# Designing a nanobody against Regulator of SigK

The target is Regulator of SigK from Flavobacteriales, and the sequence used may represent a single domain of the protein.

Target sequence: MMDKKMLLENGLLAQYVLGELNAKDREQIEQLLASDAELKAHFDQLEADFEQLGQDNAIAPPAAVKSQLLDAIKSSASNDTKVVHLQPKNNTKWYLGIAASIAAFLLAGSFWMYNQLNDVKQQLQTVESNNTELNTTIEVLNKELQDTNTFYTAIVNPDTEQYILKGNDLLPEAKVVSYVNHKTKSVVINTERLPKLDADHDYQMWADVEGEMINMGVISKDKNLMTMAYIDHAESLNITIEPAGGNDHPTVEKLVTNVYIN

The binding site spans several strands and their neighbouring loops, mixing acidic side chains with hydrophobic and neutral polar ones. The binder is a nanobody (VHH) with three binding loops, CDR1 to CDR3.

Starting design: QVQLQESGGGLVQPGGSLRLSCAASGSISEIKWAGWYRQAPGKQREPVAISSSRDNIRYAEPVKGRFTISRDNAQNKVYLQMNSLKPEDTAVYYCWLLFRPTFSNSWGQGTQVTVSS

This is the structural model for those sequences.
């Protein structure tokens, strides 16, 4: 609720004159101005003061630049006429003071505008940096969503079979859950219960096909849920400890988990 | 519960031959994978020959062409034929077997092979 006291004390009339209020507050002020002659008189005085301030400060930023350019052109012809009427005295020091004052205002205005331009450039850089970061975050989230949907779909598929790879004597605590779908030819594994290896070693998964060990992929250290290559006619799934990056053939004495799948 | 017994080691002159044998006892489990490993004095145990099937055999580079692994699955035996032996082949040779369905590793006690003049 806006009243006359708030308008007079809070500078809201000045904000209204400058066009800085929202449509609701502007409409309320206009209604009060139409109904209160004292408030209208105060508003008229305030408006006149702002108009006079703008004219007295012709050097004020937007109007002063245009006015000074026009005055420079006209002053070549008209200042001599007015100076003759008004100035019988030698006023060289007075003209030097006026020129110095104008130069000082121009330098101050130029410095102020340079600072505003730099602020805008910094804000633009910040917005561009934030936009780039946001777009990168969106791409990461979209990939994570796609990966999650892929794993969910693979696991809940009615034709997906679960096989549990239990650790052997070398790693009795190990457990890997595999989700194998022979129709879609997909393999997803959960390695949450697979003990961590040092930086020099990786786990690698293999399918045994009639004694031949076919590479299914190196197990990522960064994830607990991942896809592996599907191998036709696999009799068993096997995991070995290999050098970092994997191996071309399994280090068979480092077999740590296994399961038969027929 | 499965015990492995190596035999056929001994002292041989350079260029000579030895045949190592590994017999498994105790369990009636079928051999899935078989291998021979060796450990020279002051070195780590290393693979020499690995058989994952009758037709899928890998050899270490220093022994390729000189050593031959073979299997007799019916008798649960694994052999290593070592030809053209060199002094650097001197080591304790270990049999390694993996059995179905437990997938447990089994190691032999080792047999000394010494190649010296």
């Amino acid at each position: 609720m806006m009243d006359k006291k708030m308008l007079l004390e809070n500078g809201l009339l000045a904000q209204y004159v400058l066009g800085e209020l929202n449509a609701k507050d502007r409409e309320q002020i206009e209604q009060l101005l139409a109904s209160d002659a004292e408030l209208k008189a105060h508003f008229d005085q305030l408006e006149a003061d702002f108009e006079q301030l703008g004219q007295d400060n012709a050097i004020a930023p937007p109007a002063a630049v245009k006015s000074q350019l026009l005055d420079a052109i006209k002053s070549s012809a008209s200042n001599d006429t007015k100076v003759v009427h008004l100035q019988p005295k030698n006023n060289t020091k007075w003209y030097l003071g006026i020129a110095a004052s104008i130069a000082a205002f121009l330098l101050a205005g130029s410095f102020w505008m340079y600072n505003q331009l730099n602020d805008v450039k910094q804000q633009l850089q910040t917005v561009e940096s934030n936009n780039t970061e946001l777009n990168t975050t969106i791409e990461v989230l979209n990939k994570e969503l796609q990966d999650t949907n892929t794993f969910y779909t693979a696991i809940v598929n009615p034709d997906t079979e679960q096989y549990i790879l239990k650790g052997n004597d070398l790693l009795p605590e190990a457990k890997v859950v595999s989700y194998v779908n022979h129709k879609t030819k997909s393999v997803v594994i959960n390695t949450e219960r697979l003990p961590k290896l040092d930086a020099d070693h990786d786990y690698q998964m293999w399918a045994d096909v009639e004694g031949e060990m076919i590479n299914m992929g190196v197990i990522s250290k960064d994830k607990n849920l991942m896809t592996m290559a599907y191998i036709d006619h696999a009799e068993s799934l096997n995991i070995t400890i290999e050098p970092a990056g994997g191996n071309d053939h399994p280090t068979v004495e480092k077999l740590v988990t296994n399961v038969y799948i027929n | 519960q499965v015990q492995l017994q190596e035999s056929g080691g001994g002292l041989v002159q350079p260029g000579g031959s030895l045949r190592l044998s590994c017999a498994a006892s105790g369990s009636i489990s079928e051999i899935k994978w078989a291998g021979w490993y060796r450990q020279a004095p002051g070195k780590q145990r290393e693979p020499v020959a690995i058989s994952s099937s009758r037709d899928n055999i890998r050899y270490a580079e220093p022994v390729k062409g000189r050593f031959t692994i073979s299997r007799d699955n019916a008798q649960n035996k694994v052999y290593l034929q070592m030809n053209s032996l060199k002094p650097e082949d001197t080591a304790v040779y270990y049999c390694w077997l993996l059995f179905r369905p437990t997938f447990s590793n089994s190691w032999g006690q080792g047999t000394q092979v010494t190649v010296s003049s």

All structures and effects on binding described here are computed rather than measured. Each round mutates the best design so far and is compared with it. Residues are numbered sequentially along each chain, not by an antibody scheme.

## Round 1: Ile50→Phe + Ser104→His

What happens when CDR2 and CDR3 each gain a ring?

Result: Ile50→Phe + Ser104→His is predicted to be deleterious, so the starting design stays. Binder Ile50 rests against target Val252, while Ser104 only grazes target Asp169. The variant cannot be placed reliably, so crowding by phenylalanine is only a possible explanation.

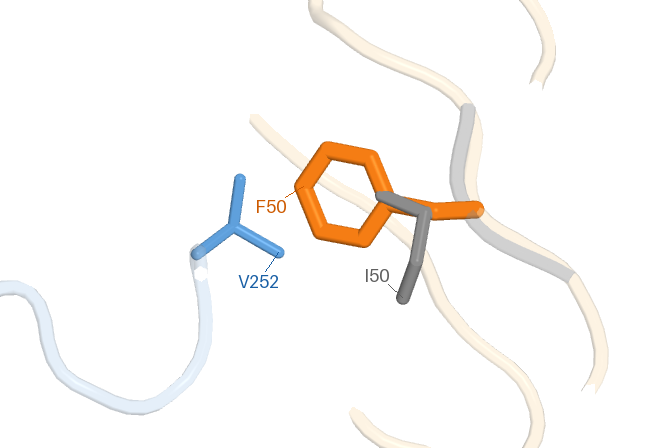
Ile50→Phe overlaid on the earlier pose beside target Val252, with the old side chain gray, the new one orange and the target blue. Dashes in these pictures mark polar contacts in a single prediction; the description keeps to bonds found in a majority of the models.

## Round 2: Asn56→Ser + Trp96→Tyr

How do a shorter polar residue in CDR2 and a smaller aromatic in CDR3 fare?

Result: Asn56→Ser + Trp96→Tyr underperforms in silico. Binder Trp96 lies against target Val252 and Glu253, and Asn56 brushes target Gly211 and Glu212. Tyrosine may cover less surface than tryptophan, though the variant's binding geometry is uncertain.

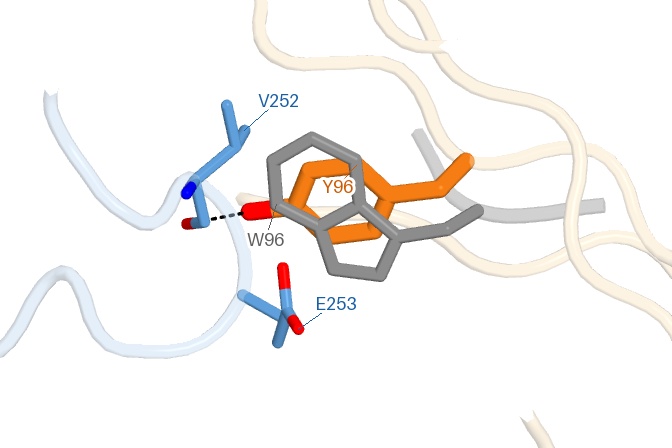
Trp96→Tyr with target Val252 and Glu253.

## Round 3: Leu98→Met + Ser104→Tyr

What do methionine and tyrosine do in CDR3?

Result: With Leu98→Met + Ser104→Tyr, the modelled interaction gets weaker. Binder Leu98 meets target Leu255, a hydrophobic fit that flexible methionine might loosen. Tyrosine also adds bulk near target Asp169, and no dependable structure distinguishes these possibilities.

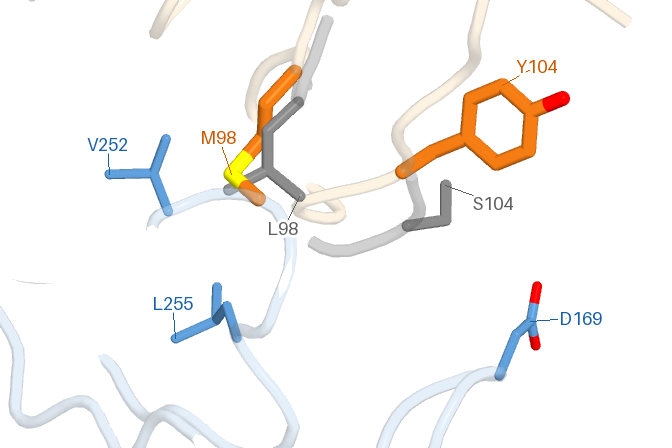
Leu98→Met + Ser104→Tyr with target Asp169, Val252 and Leu255.

## Round 4: Lys32→Ile + Asn105→Ile

What follows when isoleucine replaces polar residues in CDR1 and CDR3?

Result: Lys32→Ile + Asn105→Ile is predicted to be damaging. Binder Lys32 forms a salt bridge with target Asp208, which isoleucine cannot do. Binder Asn105 lightly touches the target's Asn168–Leu170 loop, Glu253 and Leu255. Where the isoleucines would sit is unresolved.

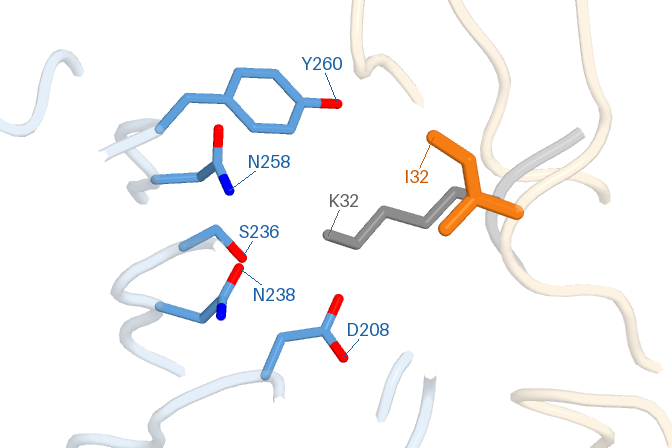
Lys32→Ile overlaid on the earlier pose, with target Asp208, Ser236 and Asn238.

## Round 5: Ser52→Phe + Asn56→Asp

How does CDR2 respond to an aromatic ring and a negative charge?

Result: Ser52→Phe + Asn56→Asp underperforms in silico. Binder Ser52 hydrogen-bonds to the backbone of target Gly211. Phenylalanine lacks serine's hydroxyl, and the new aspartate could repel target Glu212, but without a trustworthy pose both explanations are inferences.

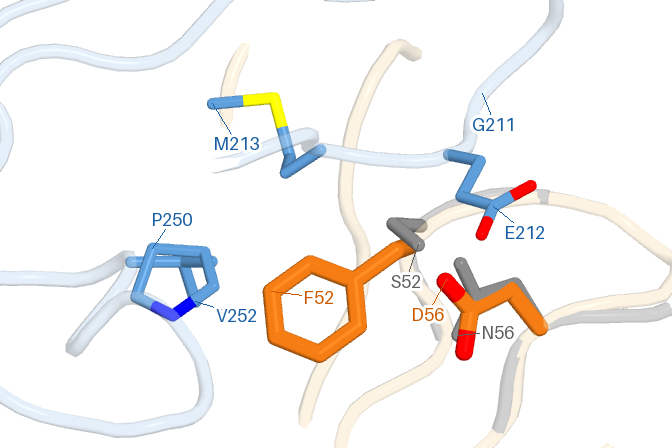
Ser52→Phe + Asn56→Asp overlaid on the earlier pose, with target Gly211, Glu212 and Met213.

## Round 6: Ser53→Gly + Ser104→Arg

What is the effect of replacing a serine in both CDR2 and CDR3?

Result: Ser53→Gly + Ser104→Arg is predicted to be deleterious. Binder Ser53 skims target Glu210 and Gly211, and Ser104 hardly reaches target Asp169. These faint contacts do not explain the outcome, and the variant's placement is unclear.

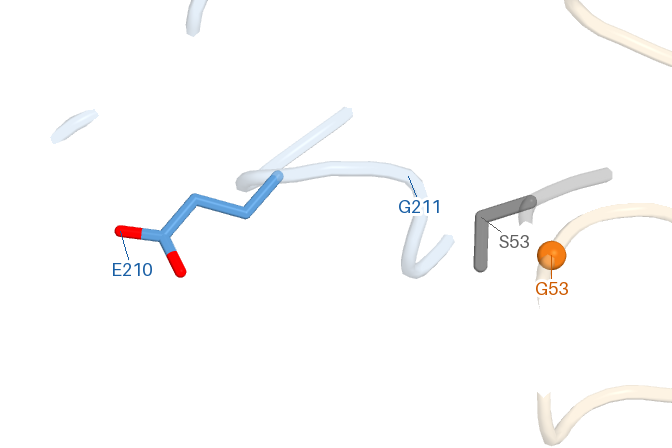
Ser53→Gly with target Glu210 and Gly211.

## Round 7: Ser52→Ala + Arg58→Lys

How do two conservative CDR2 mutations fare?

Result: Ser52→Ala + Arg58→Lys weakens the modelled interaction, leaving the starting design as the best so far. Binder Arg58 leans on target His249 and hydrogen-bonds to the backbone of target Pro250. Lysine keeps the charge but lacks arginine's flat tip, and alanine removes the hydroxyl near target Gly211. Either could matter, as no reliable arrangement emerges.

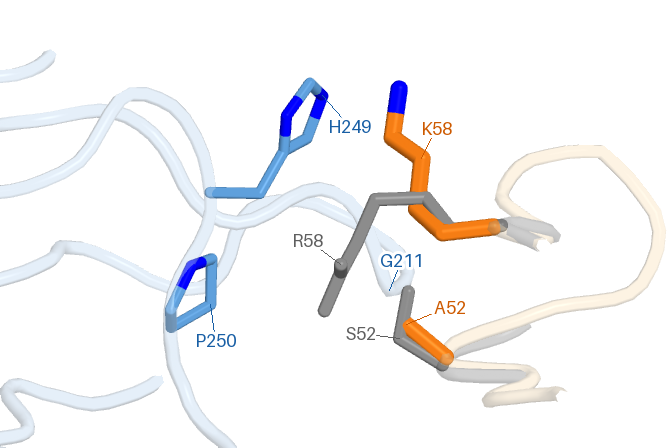
Ser52→Ala + Arg58→Lys overlaid on the earlier pose, with target Gly211, His249 and Pro250.

## Round 8: Lys32→Trp + Asp55→Arg

What comes of a large aromatic in CDR1 and a charge reversal in CDR2?

Result: Lys32→Trp + Asp55→Arg is predicted to be highly beneficial, and both mutations are carried forward. In place of the lysine's salt bridge, binder Trp32 lies across target Asp208, Gly211 and Met213 and hydrogen-bonds to the Gly211 backbone.

The pose shifts. Binder Ser53 and Asn56 gain hydrogen bonds to target Glu212, and Trp33 trades target Leu255 for Pro250. Binder Ile50 loses its packing against target Val252, and Ser52 its bond to target Gly211.

Tryptophan's broad ring plausibly suits this surface, but its effect is not isolated. Binder Arg55 makes no lasting contact, yet its charge could favor an acidic site.

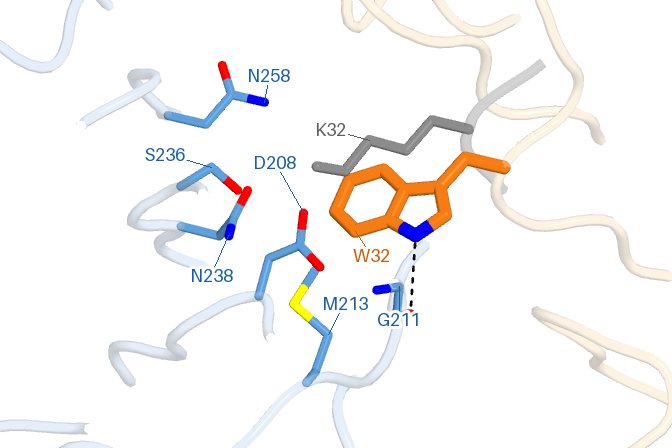
Lys32→Trp with target Asp208, Gly211 and Met213.

## Round 9: Trp32→Glu + Arg58→Ser

What happens with an acid in CDR1 and one less arginine in CDR2?

Result: Trp32→Glu + Arg58→Ser makes the modelled interaction much weaker. Binder Glu32 gives up the ring's packing and sits near target Asp208, where like charges probably repel. Binder Ser58 does not hold target His249. As the pose shifts, binder Ile50 regains target Val252 and Asn56 engages target Gly211, but the hydrogen bonds to target Glu212 disappear.

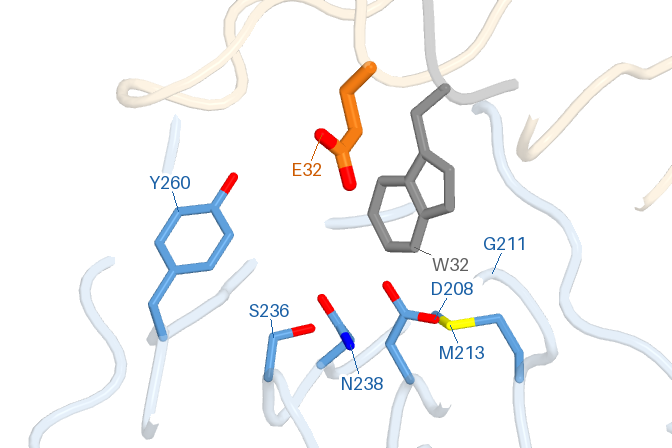
Trp32→Glu with target Asp208, Gly211 and Met213.

## Round 10: Trp32→Ser + Ser53→Thr

How do a small residue in CDR1 and an extra methyl group in CDR2 perform?

Result: Trp32→Ser + Ser53→Thr is predicted to be severely damaging. Serine is probably too small to span target Asp208, Gly211 and Met213, and threonine might disturb binder Ser53's hydrogen bond to target Glu212. The modelled complex is too uncertain to confirm either idea.

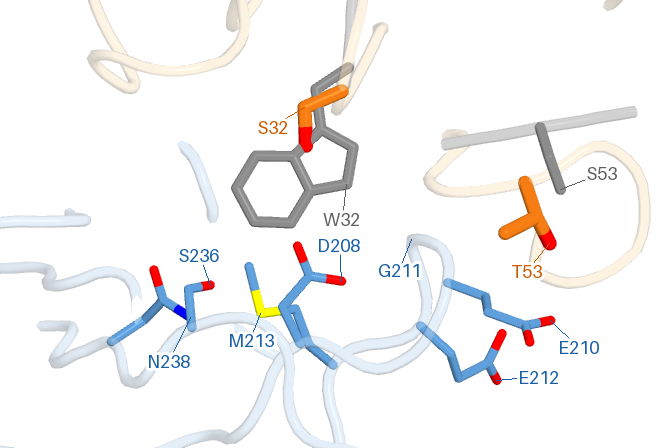
Trp32→Ser + Ser53→Thr with target Asp208, Gly211, Glu212 and Met213.

## Round 11: Ile50→Val + Pro101→Glu

What follows from trimming a CDR2 side chain and replacing a CDR3 proline with an acid?

Result: Ile50→Val + Pro101→Glu outperforms the best design so far in silico, and both mutations are kept. Binder Val50 nestles against target Val252, which Ile50 was only grazing. Binder Glu101 has no steady partner, whereas Pro101 rested on target Tyr260.

The pose moves again: binder Trp32 leaves target Asp208 and Gly211 and gains Leu255, while binder Arg54 settles against target Glu210 and Gly211. The benefit may come from this repositioning, which either mutation could cause.

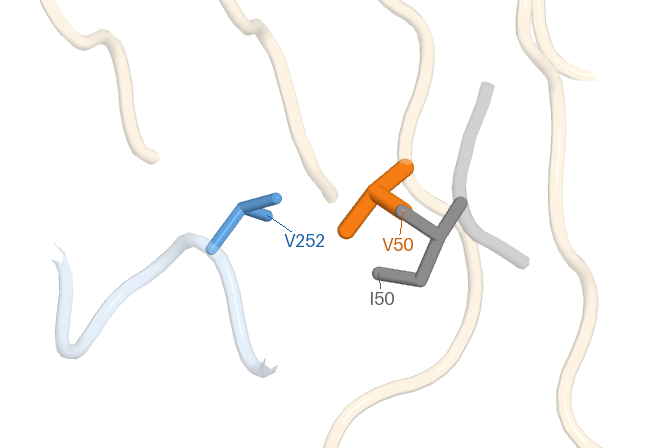
Ile50→Val with target Val252.

## Round 12: Asn56→His + Phe103→Asn

What if CDR2 gains a ring while CDR3 gives one up?

Result: Asn56→His + Phe103→Asn is predicted to be deleterious. Binder Asn103 retains contact with target Asn168 and Asn258, but loses phenylalanine's reach across Leu255, Val256 and Thr257. Binder His56 rests against target Gly211 and Glu212 without asparagine's hydrogen bond to the Gly211 backbone. Binder Leu98 also loses target Leu255, and Asn105 a bond to target Asp169. New packing by binder Trp32, Trp33 and Trp107 apparently cannot compensate.

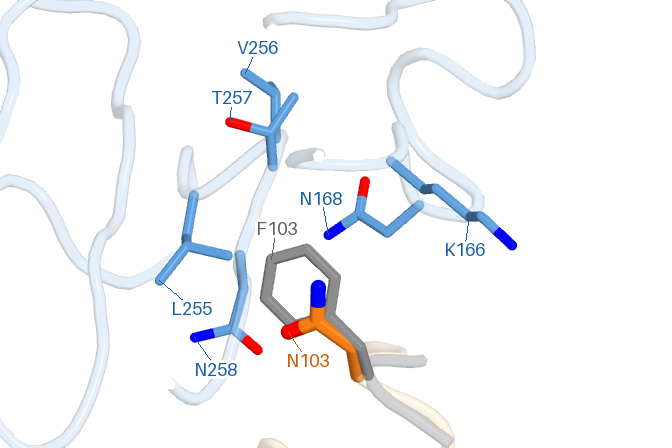
Phe103→Asn with target Asn168 and Leu255 through Asn258.

## Round 13: Phe103→Ser + Asn105→His

How does CDR3 fare with serine and histidine at these positions?

Result: Phe103→Ser + Asn105→His underperforms in silico. Binder Ser103 keeps the backbone hydrogen bond to target Asn168 and adds a bond to Asn258, but the aromatic packing is gone. Binder His105 exchanges bonds to target Asp169 for bonds to Asn168 and the Leu255 backbone. Elsewhere, binder Arg100 gains a salt bridge with target Asp208, while Arg54 loses its own with target Glu235. Together with round 12, this suggests that polar contacts replace the phenylalanine poorly.

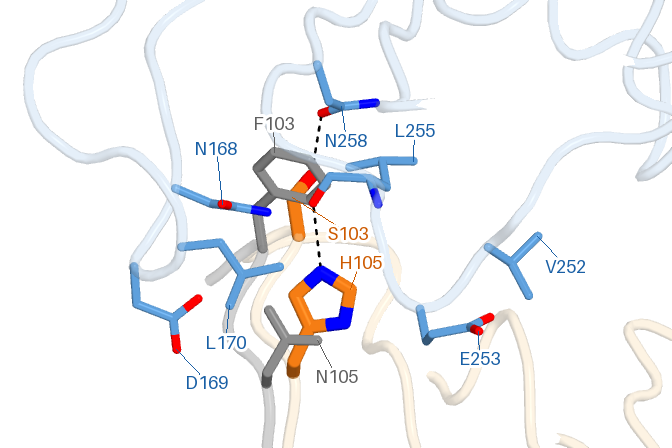
Phe103→Ser + Asn105→His with target Asn168, Asp169, Leu255 and Asn258.

## Round 14: Arg54→Gln + Arg58→Ser

What happens when two CDR2 arginines become uncharged residues?

Result: The modelled interaction gets weaker with Arg54→Gln + Arg58→Ser. Binder Arg54 lies against target Glu210 and Gly211 and forms a salt bridge with Glu235, while binder Arg58 meets target His249. Neither replacement holds a steady contact, so reach and positive charge probably both contribute.

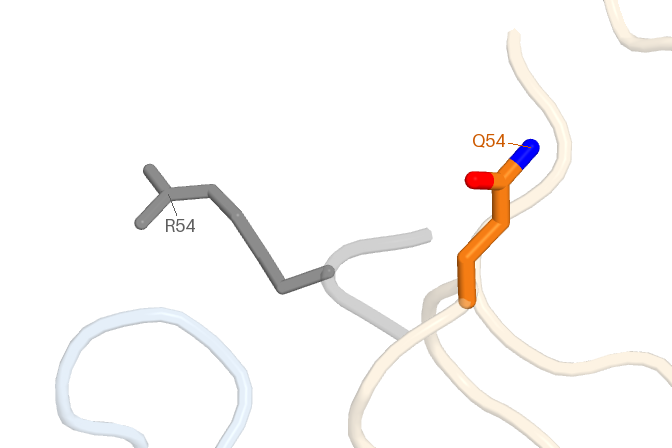
Arg54→Gln with the earlier binder overlaid on the new pose and no target residue near enough to draw.

## Round 15: Arg100→Pro + Ser104→Tyr

What do proline and tyrosine do in CDR3?

Result: Arg100→Pro + Ser104→Tyr is predicted to be strongly deleterious. Binder Arg100 lies along target Tyr260 and hydrogen-bonds to it through its own backbone. Proline restricts the backbone and lacks an amide hydrogen, so it may disrupt this pairing. Tyrosine near target Asp169 may also interfere, but no credible pose settles the matter.

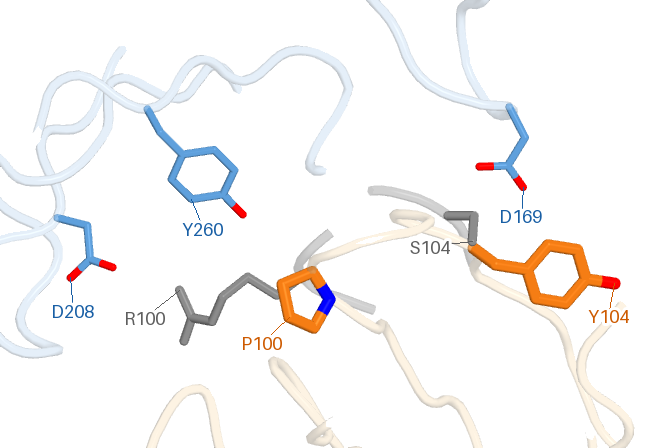
Arg100→Pro + Ser104→Tyr overlaid on the earlier pose, with target Asp169, Asp208 and Tyr260.

## The final design

The overall best comes from round 11. It carries Lys32→Trp + Ile50→Val + Asp55→Arg + Pro101→Glu and far outperforms the starting design in silico, with a confidently modelled interface.

Final sequence: QVQLQESGGGLVQPGGSLRLSCAASGSISEIWWAGWYRQAPGKQREPVAVSSSRRNIRYAEPVKGRFTISRDNAQNKVYLQMNSLKPEDTAVYYCWLLFRETFSNSWGQGTQVTVSS

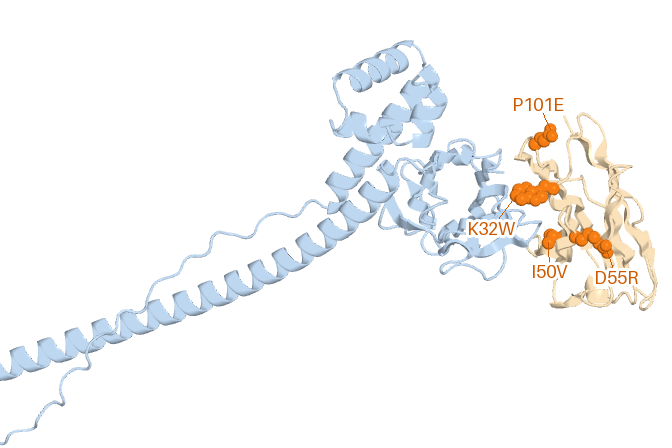
The final complex, with the target pale blue, the binder pale orange and the mutated side chains as orange spheres.

## What this target wants from a binder

The predictions favor a hydrophobic centre. Binder Trp32, Trp33, Val50, Trp96 and Leu98 together cover target Met213, Val252 and Leu255, while binder Phe103 spreads along target Leu255 through Asn258. Large aromatics appear preferable at binder positions 32, 96 and 103, and branched aliphatics at 50 and 98.

Around that centre, the models favor long, positive side chains at binder positions 54 and 58, facing target Glu235 and His249 respectively. They also favor hydrogen bonds from binder to target: framework Tyr37 to Glu253, Asn56 to the Gly211 backbone, Asn105 to Asp169, and the Arg100 backbone to Tyr260.

The predictions discourage acidic or small residues at binder position 32, small polar ones at 103, proline at 100, bulk at 104 and removal of Arg54 or Arg58. Because every round pairs two mutations, each single-position preference remains an inference.